# Side-chain replacements in a minibinder against an IS200/IS605 family transposase

The binder covers a surface of an IS200/IS605 family transposase made up of an exposed strand edge, a neighboring patch of aromatic and aliphatic side chains, and loops rich in lysine and arginine. The 71-residue starting design lays a short strand along that edge and its first helix across the patch, while its third helix reaches the loops. All structures and binding effects described here are computed, and none comes from an experiment.

Target sequence: MDENSLSHTRWNCKYHIVFIPKYRRKAIYGTIRQDVGQILRQLCLYKNVEIIEAHACIDHIHMLVSIPPKLSVASFMGYLKGKSSLMIYDRHANLKYKHGSRHFWAKGYYVSTVGLNKNTIAKYIREQEDEDKMSDSMTTKEYEDPFKGR

Starting binder sequence: EEDVIFVVEGLSEPEDFRVFGEITAELRKIRTPEEAEEVYRSILRRYPEARFARSAFDALAEEALEDARAQ

Modelled complex:
Amino acid sequence: MDENSLSHTRWNCKYHIVFIPKYRRKAIYGTIRQDVGQILRQLCLYKNVEIIEAHACIDHIHMLVSIPPKLSVASFMGYLKGKSSLMIYDRHANLKYKHGSRHFWAKGYYVSTVGLNKNTIAKYIREQEDEDKMSDSMTTKEYEDPFKGR
Amino acid sequence: EEDVIFVVEGLSEPEDFRVFGEITAELRKIRTPEEAEEVYRSILRRYPEARFARSAFDALAEEALEDARAQ
């Protein structure tokens, strides 16, 4: 056991987070995908949360983020998912009707404290993006990951 | 306010992600408490080394049960 706790202390502010549309709906595509990316980035900036790596897939979001120490992961995720759900449905009223005015995101999330696996997780996110690119049935705009370039 | 922390551990990082995704997808099968228990045990049988809090799973299942009652 490398109880070199200094490494773990250094990593406590960085998290690999996965969250998923309710029931793992394949809802994150087209203009919704672009809006989700814009919304999540905006909400992260407001809370001083840095997005290190991210990928918006059709049925989930992968994020590697740095969260300020005074903000718990649970509080951040409640804020992020709550606000983004409202903003997504505000922009896509037909989706709100189709989903029955329920939350856009499933309750809960996967979280891992990034330590020795930081490069592995970042590589994983990039590899998911590469797999998405191999499916070229979408326009370049719809295919482009909203987190690319910023 | 606060979201439920749902951590899967005990497998490789890629497989931990898959277990979380499977749980999320299988929540739609839950219409009764008996089905919730069946999903929980099925996940544990398929991934015996996976570790996640029962209380966290219960919170996810309760949301699915509430949805089933609303239908």

Each round modifies the best design so far, and replacements carry forward only if they improve on it.

## The N-terminal loop and the first helix

In round 1, the binder replacements D3→S and F17→Q are predicted to be strongly deleterious. D3 forms a salt bridge with target K81 and a hydrogen bond to the backbone of target G108, while F17 rests against target H62, Y110 and Y124. The variant cannot be placed reliably, and either the lost charge or the lost hydrophobic surface could be responsible.

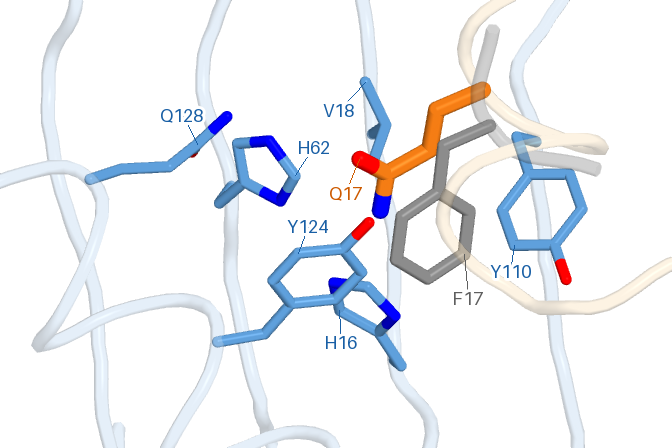
F17→Q overlaid on the earlier pose, with the old side chain gray, the new one orange, and target residues including H62, Y110 and Y124 blue. Here and below, any dashes link polar atoms that lie close in one sampled model; some don't hold up in repeat predictions, and the text doesn't count them.

Round 2 pairs E13→Q with R28→W and is predicted to diminish binding. E13 hydrogen-bonds to target S112, and R28 lies against target Y23 and hydrogen-bonds to its backbone. The new contacts are uncertain, but tryptophan may lack the flexible reach that lets arginine make this bond.

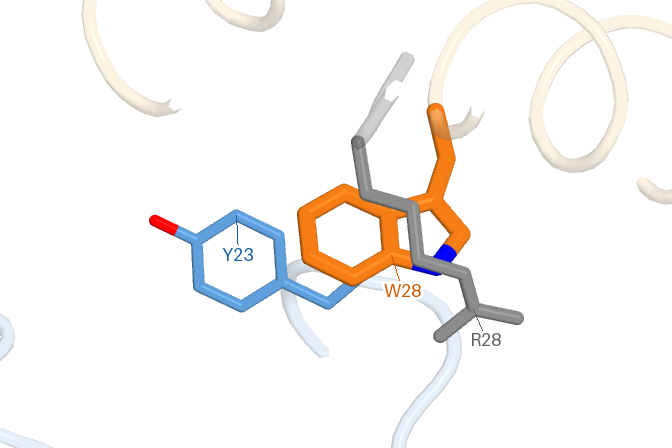
R28→W beside target Y23.

D3→L, in round 3, is predicted to destabilize the complex. Besides its polar contacts, D3 nestles against target M77 and Y109. Leucine offers packing surface but no charge or side-chain hydrogen bond, which suggests that polarity matters here, although the variant's pose is unresolved.

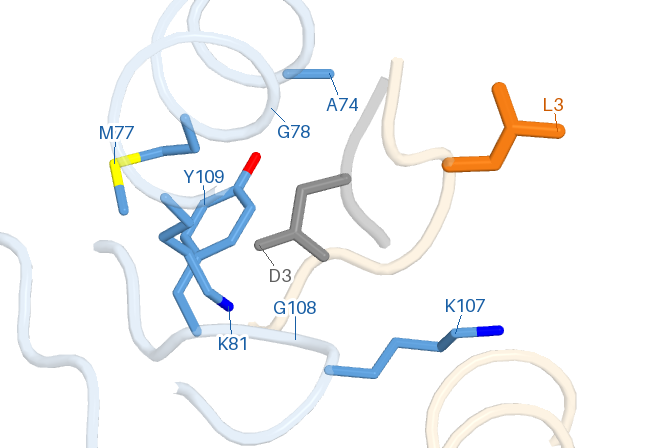
D3→L overlaid on the earlier pose, near target M77, K81, G108 and Y109.

Round 4 combines E1→H and F20→L, which are predicted to diminish binding sharply. E1 only grazes target G78 and Y79, whereas F20 sits against target I20, G108, Y109 and Y110. Loss of that ring seems the likelier cause, but the replacements are not separated and no dependable pose emerges.

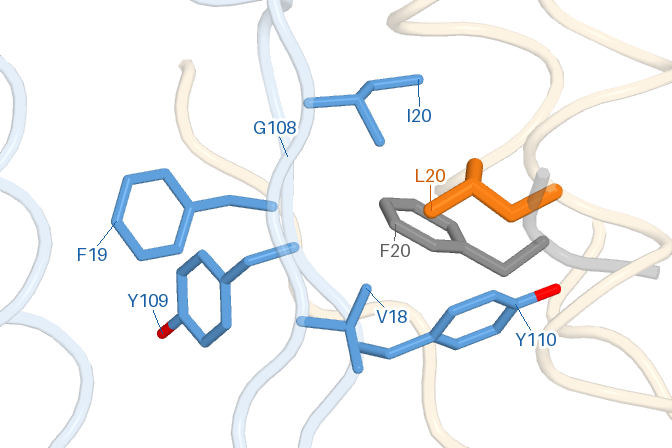
F20→L among target I20, G108, Y109 and Y110.

In round 5, D3→Y is predicted to be highly deleterious. Like leucine, tyrosine cannot keep the salt bridge to target K81. Its ring may also crowd the site, though the model is too uncertain to show this.

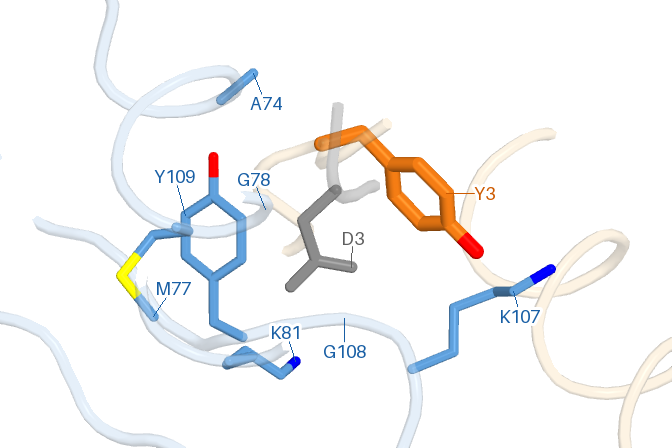
D3→Y overlaid on the earlier pose, near target A74, K81 and Y109.

Round 6 makes D3→A and F17→I, a pair predicted to destabilize the complex. Alanine removes the carboxylate facing target K81, and isoleucine changes the shape presented to target Y110 and Y124. With no trustworthy pose, this round alone cannot apportion the effect.

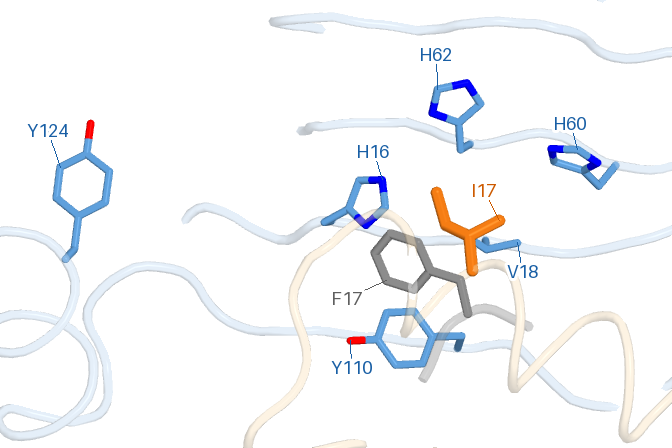
F17→I near target V18, H62, Y110 and Y124.

## The loop after the strand and the third helix

V8→F is predicted to be deleterious in round 7. V8 makes only glancing contact with target Y110, and the variant's placement is unclear, so the contacts do not explain the result.

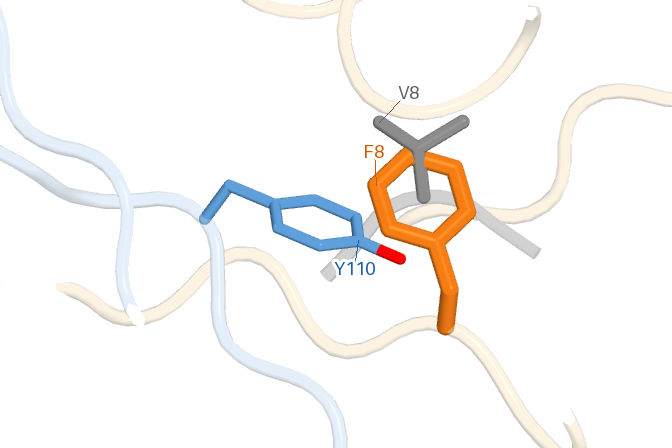
V8→F overlaid on the earlier pose, beside target Y110.

In round 8, E63→W and D67→E together are predicted to diminish binding. E63 lies against target K22 and K107, while D67 forms salt bridges with target K22 and R102 and hydrogen-bonds to target Y23. The new arrangement is uncertain, but removing one acid and lengthening the other may spoil the match to these basic loops.

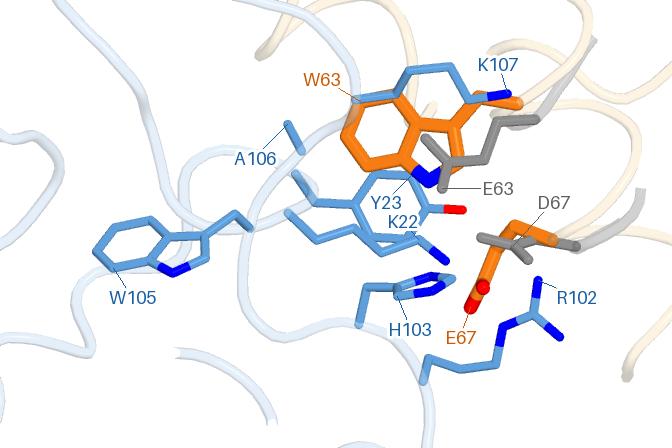
E63→W and D67→E overlaid on the earlier pose, near target K22, Y23, R102 and K107.

## The face of the first helix and the N-terminal loop

Round 9 applies F17→I alone to the starting design and is predicted to boost binding greatly. Isoleucine retains the contacts with target Y110 and Y124 and trades target H62 for V18. Binder E13 also gains a hydrogen bond to target H16 and contact with target Y110. A compact, branched hydrophobe apparently seats this helix better than a ring does, and the loss in round 6 now points to D3→A. F17→I carries forward.

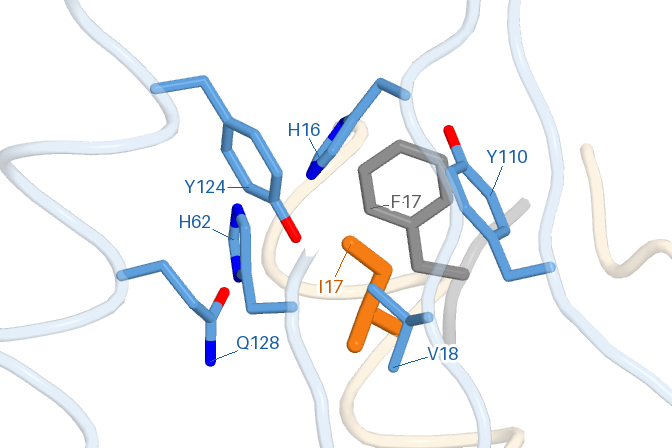
F17→I among target H16, V18, H62, Y110 and Y124.

T24→A, in round 10, is predicted to destabilize the complex severely. Threonine touches target I20, Y23 and R24, but alanine reaches only I20, and binder L27 also loses contact with target Y23. The smaller side chain probably leaves this target loop poorly supported, despite some new contacts elsewhere.

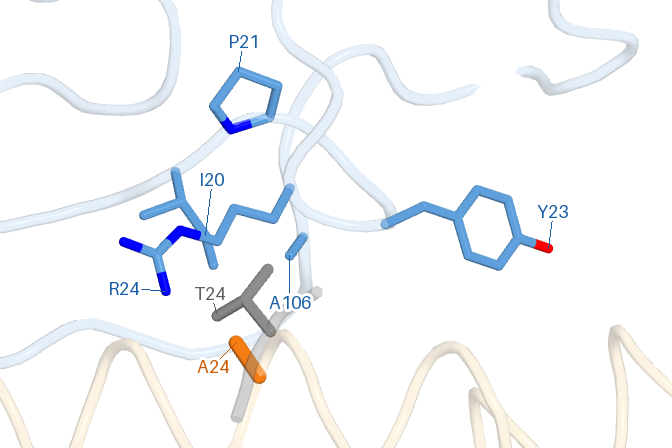
T24→A beside target I20, Y23 and R24.

Round 11 introduces I17→Y and L60→F, which are predicted to be strongly deleterious. Tyrosine exchanges target V18 for H16 and H62, and position 60 moves from target K107 to G108. The binder shifts, and its N-terminal loop loses contact with target A74 and M77. Either added ring could be the cause.

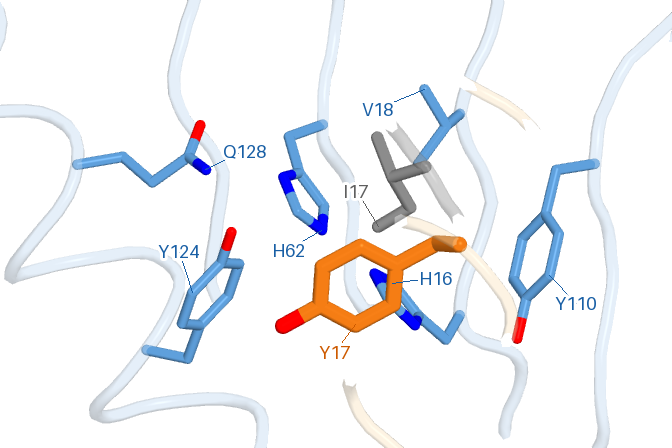
I17→Y among target H16, V18, H62, Y110 and Y124.

In round 12, T24→M is predicted to diminish binding greatly. Like alanine, methionine keeps target I20 but loses Y23 and R24, and binder F20, A25 and L27 also give up contacts with that loop. Since both a smaller and a longer side chain fare poorly, threonine's branched shape or its hydroxyl may be what suits the site.

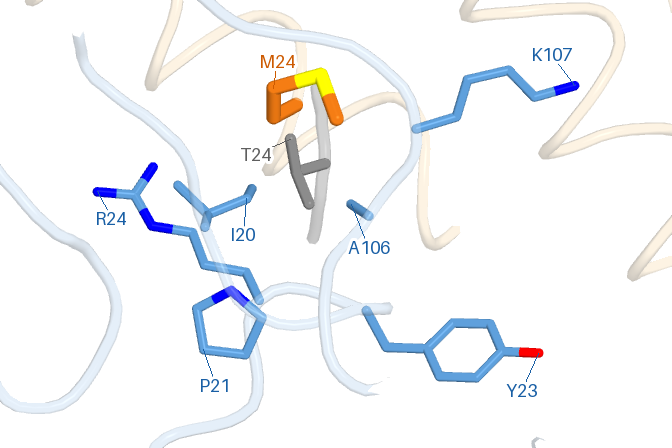
T24→M beside target I20, Y23 and R24.

Round 13 couples D3→E with F20→L and is predicted to destabilize the complex markedly. Glutamate keeps the charge facing target K81 but carries it farther out, while leucine offers less surface to target Y109 and Y110. No reliable pose is available. Both variants containing F20→L fare very poorly, yet neither isolates it.

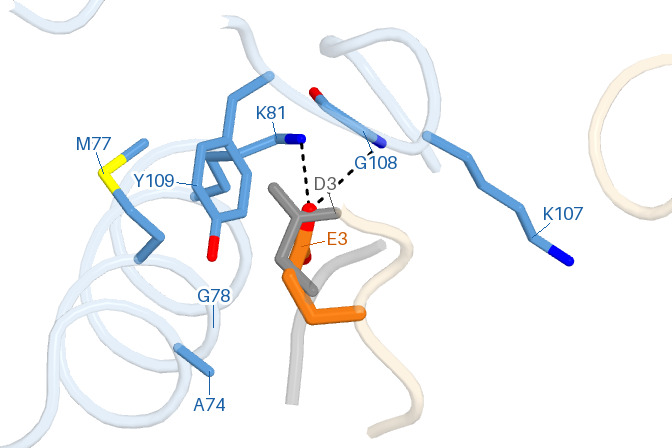
D3→E near target M77, K81, G108 and Y109.

G21→L is predicted to be highly beneficial in round 14. Glycine scarcely reaches target I20 and R24, whereas leucine settles against target V18, R24 and H60, with a backbone hydrogen bond to R24. The binder shifts, so that F6 gains backbone pairing with target V111 while the N-terminal loop releases target A74 and M77. Leucine likely fills a space that glycine leaves empty. G21→L joins F17→I in the best design so far.

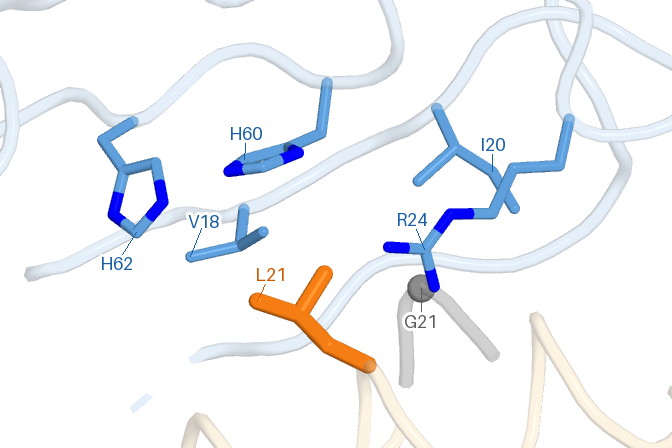
G21→L among target V18, R24 and H60.

## Along the target's edge strand

In round 15, D16→Q and E22→D are predicted to stabilize the complex. Glutamine stays against target Y110 and adds a hydrogen bond to it, while position 22 goes from brushing target R24 to having no persistent contact. Binder V8 loses its contact with target Y110. Position 16 is the more plausible source of the gain, but it is not tested alone. Both replacements carry forward.

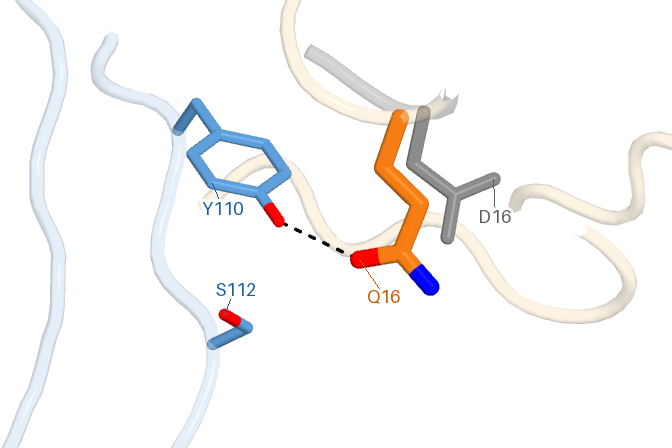
D16→Q beside target Y110 and S112.

Q16→K, in round 16, is predicted to be neutral. Lysine still leans on target Y110 but loses the hydrogen bond, and binder E13 forms one to that tyrosine instead. The bond from position 16 therefore seems dispensable or replaceable. Q16 stays.

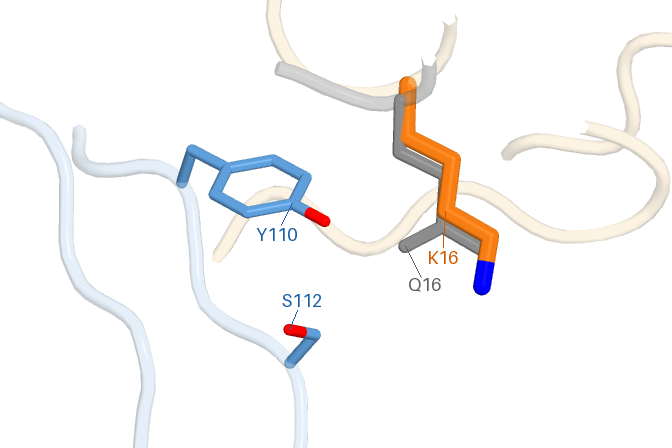
Q16→K beside target Y110 and S112.

Round 17 tests V7→P, which is predicted to leave binding essentially unchanged. Either residue only skims target V111. Binder F6 loses its backbone pairing with that valine, perhaps offset by new contacts from binder V8 and E13 to target Y110. V7 is retained.

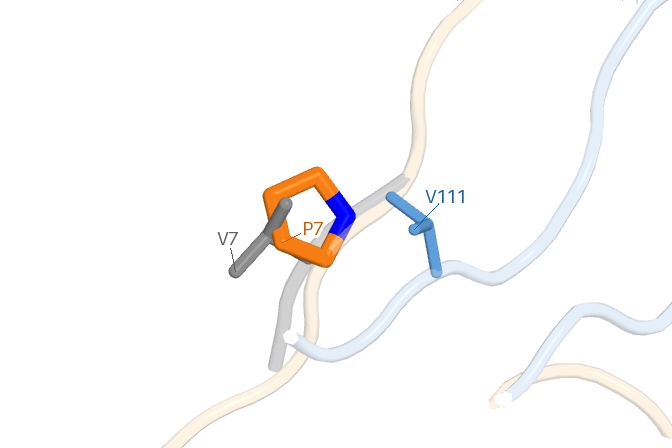
V7→P beside target V111.

## The whole interface

The best design overall comes from round 15 and carries D16→Q, F17→I, G21→L and E22→D. Together, these are predicted to boost binding greatly over the starting design.

Final binder sequence: EEDVIFVVEGLSEPEQIRVFLDITAELRKIRTPEEAEEVYRSILRRYPEARFARSAFDALAEEALEDARAQ

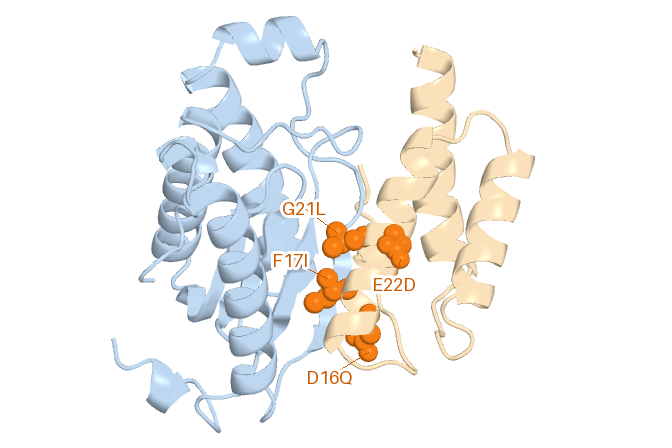
The final complex, with the target pale blue, the binder pale orange, and side chains that differ from the start shown as orange spheres.

The predictions favor a binder that pairs its backbone at V4 and F6 with the target strand at Y109 and V111, and presents a closely fitted hydrophobic helix beside it. On that helix, the clearest preferences are isoleucine at 17, against target V18, Y110 and Y124; leucine at 21, against target R24 and H60; and threonine at 24, which in the final model touches target I20 and hydrogen-bonds to target R24. The ring of binder F20 also appears worth keeping, although that evidence comes from paired replacements.

Around this core, the predictions favor aspartate at binder position 3, facing target K81. With less certainty, they favor acids at 63 and 67 near target K22, and the hydrogen bonds made by binder E13 and R28. Binder position 16 accepts glutamine or lysine, and position 7 accepts valine or proline. The choices to avoid are hydrophobic or aromatic residues at 3, phenylalanine at 8, aromatic rings at 17, glycine at 21, and alanine or methionine at 24.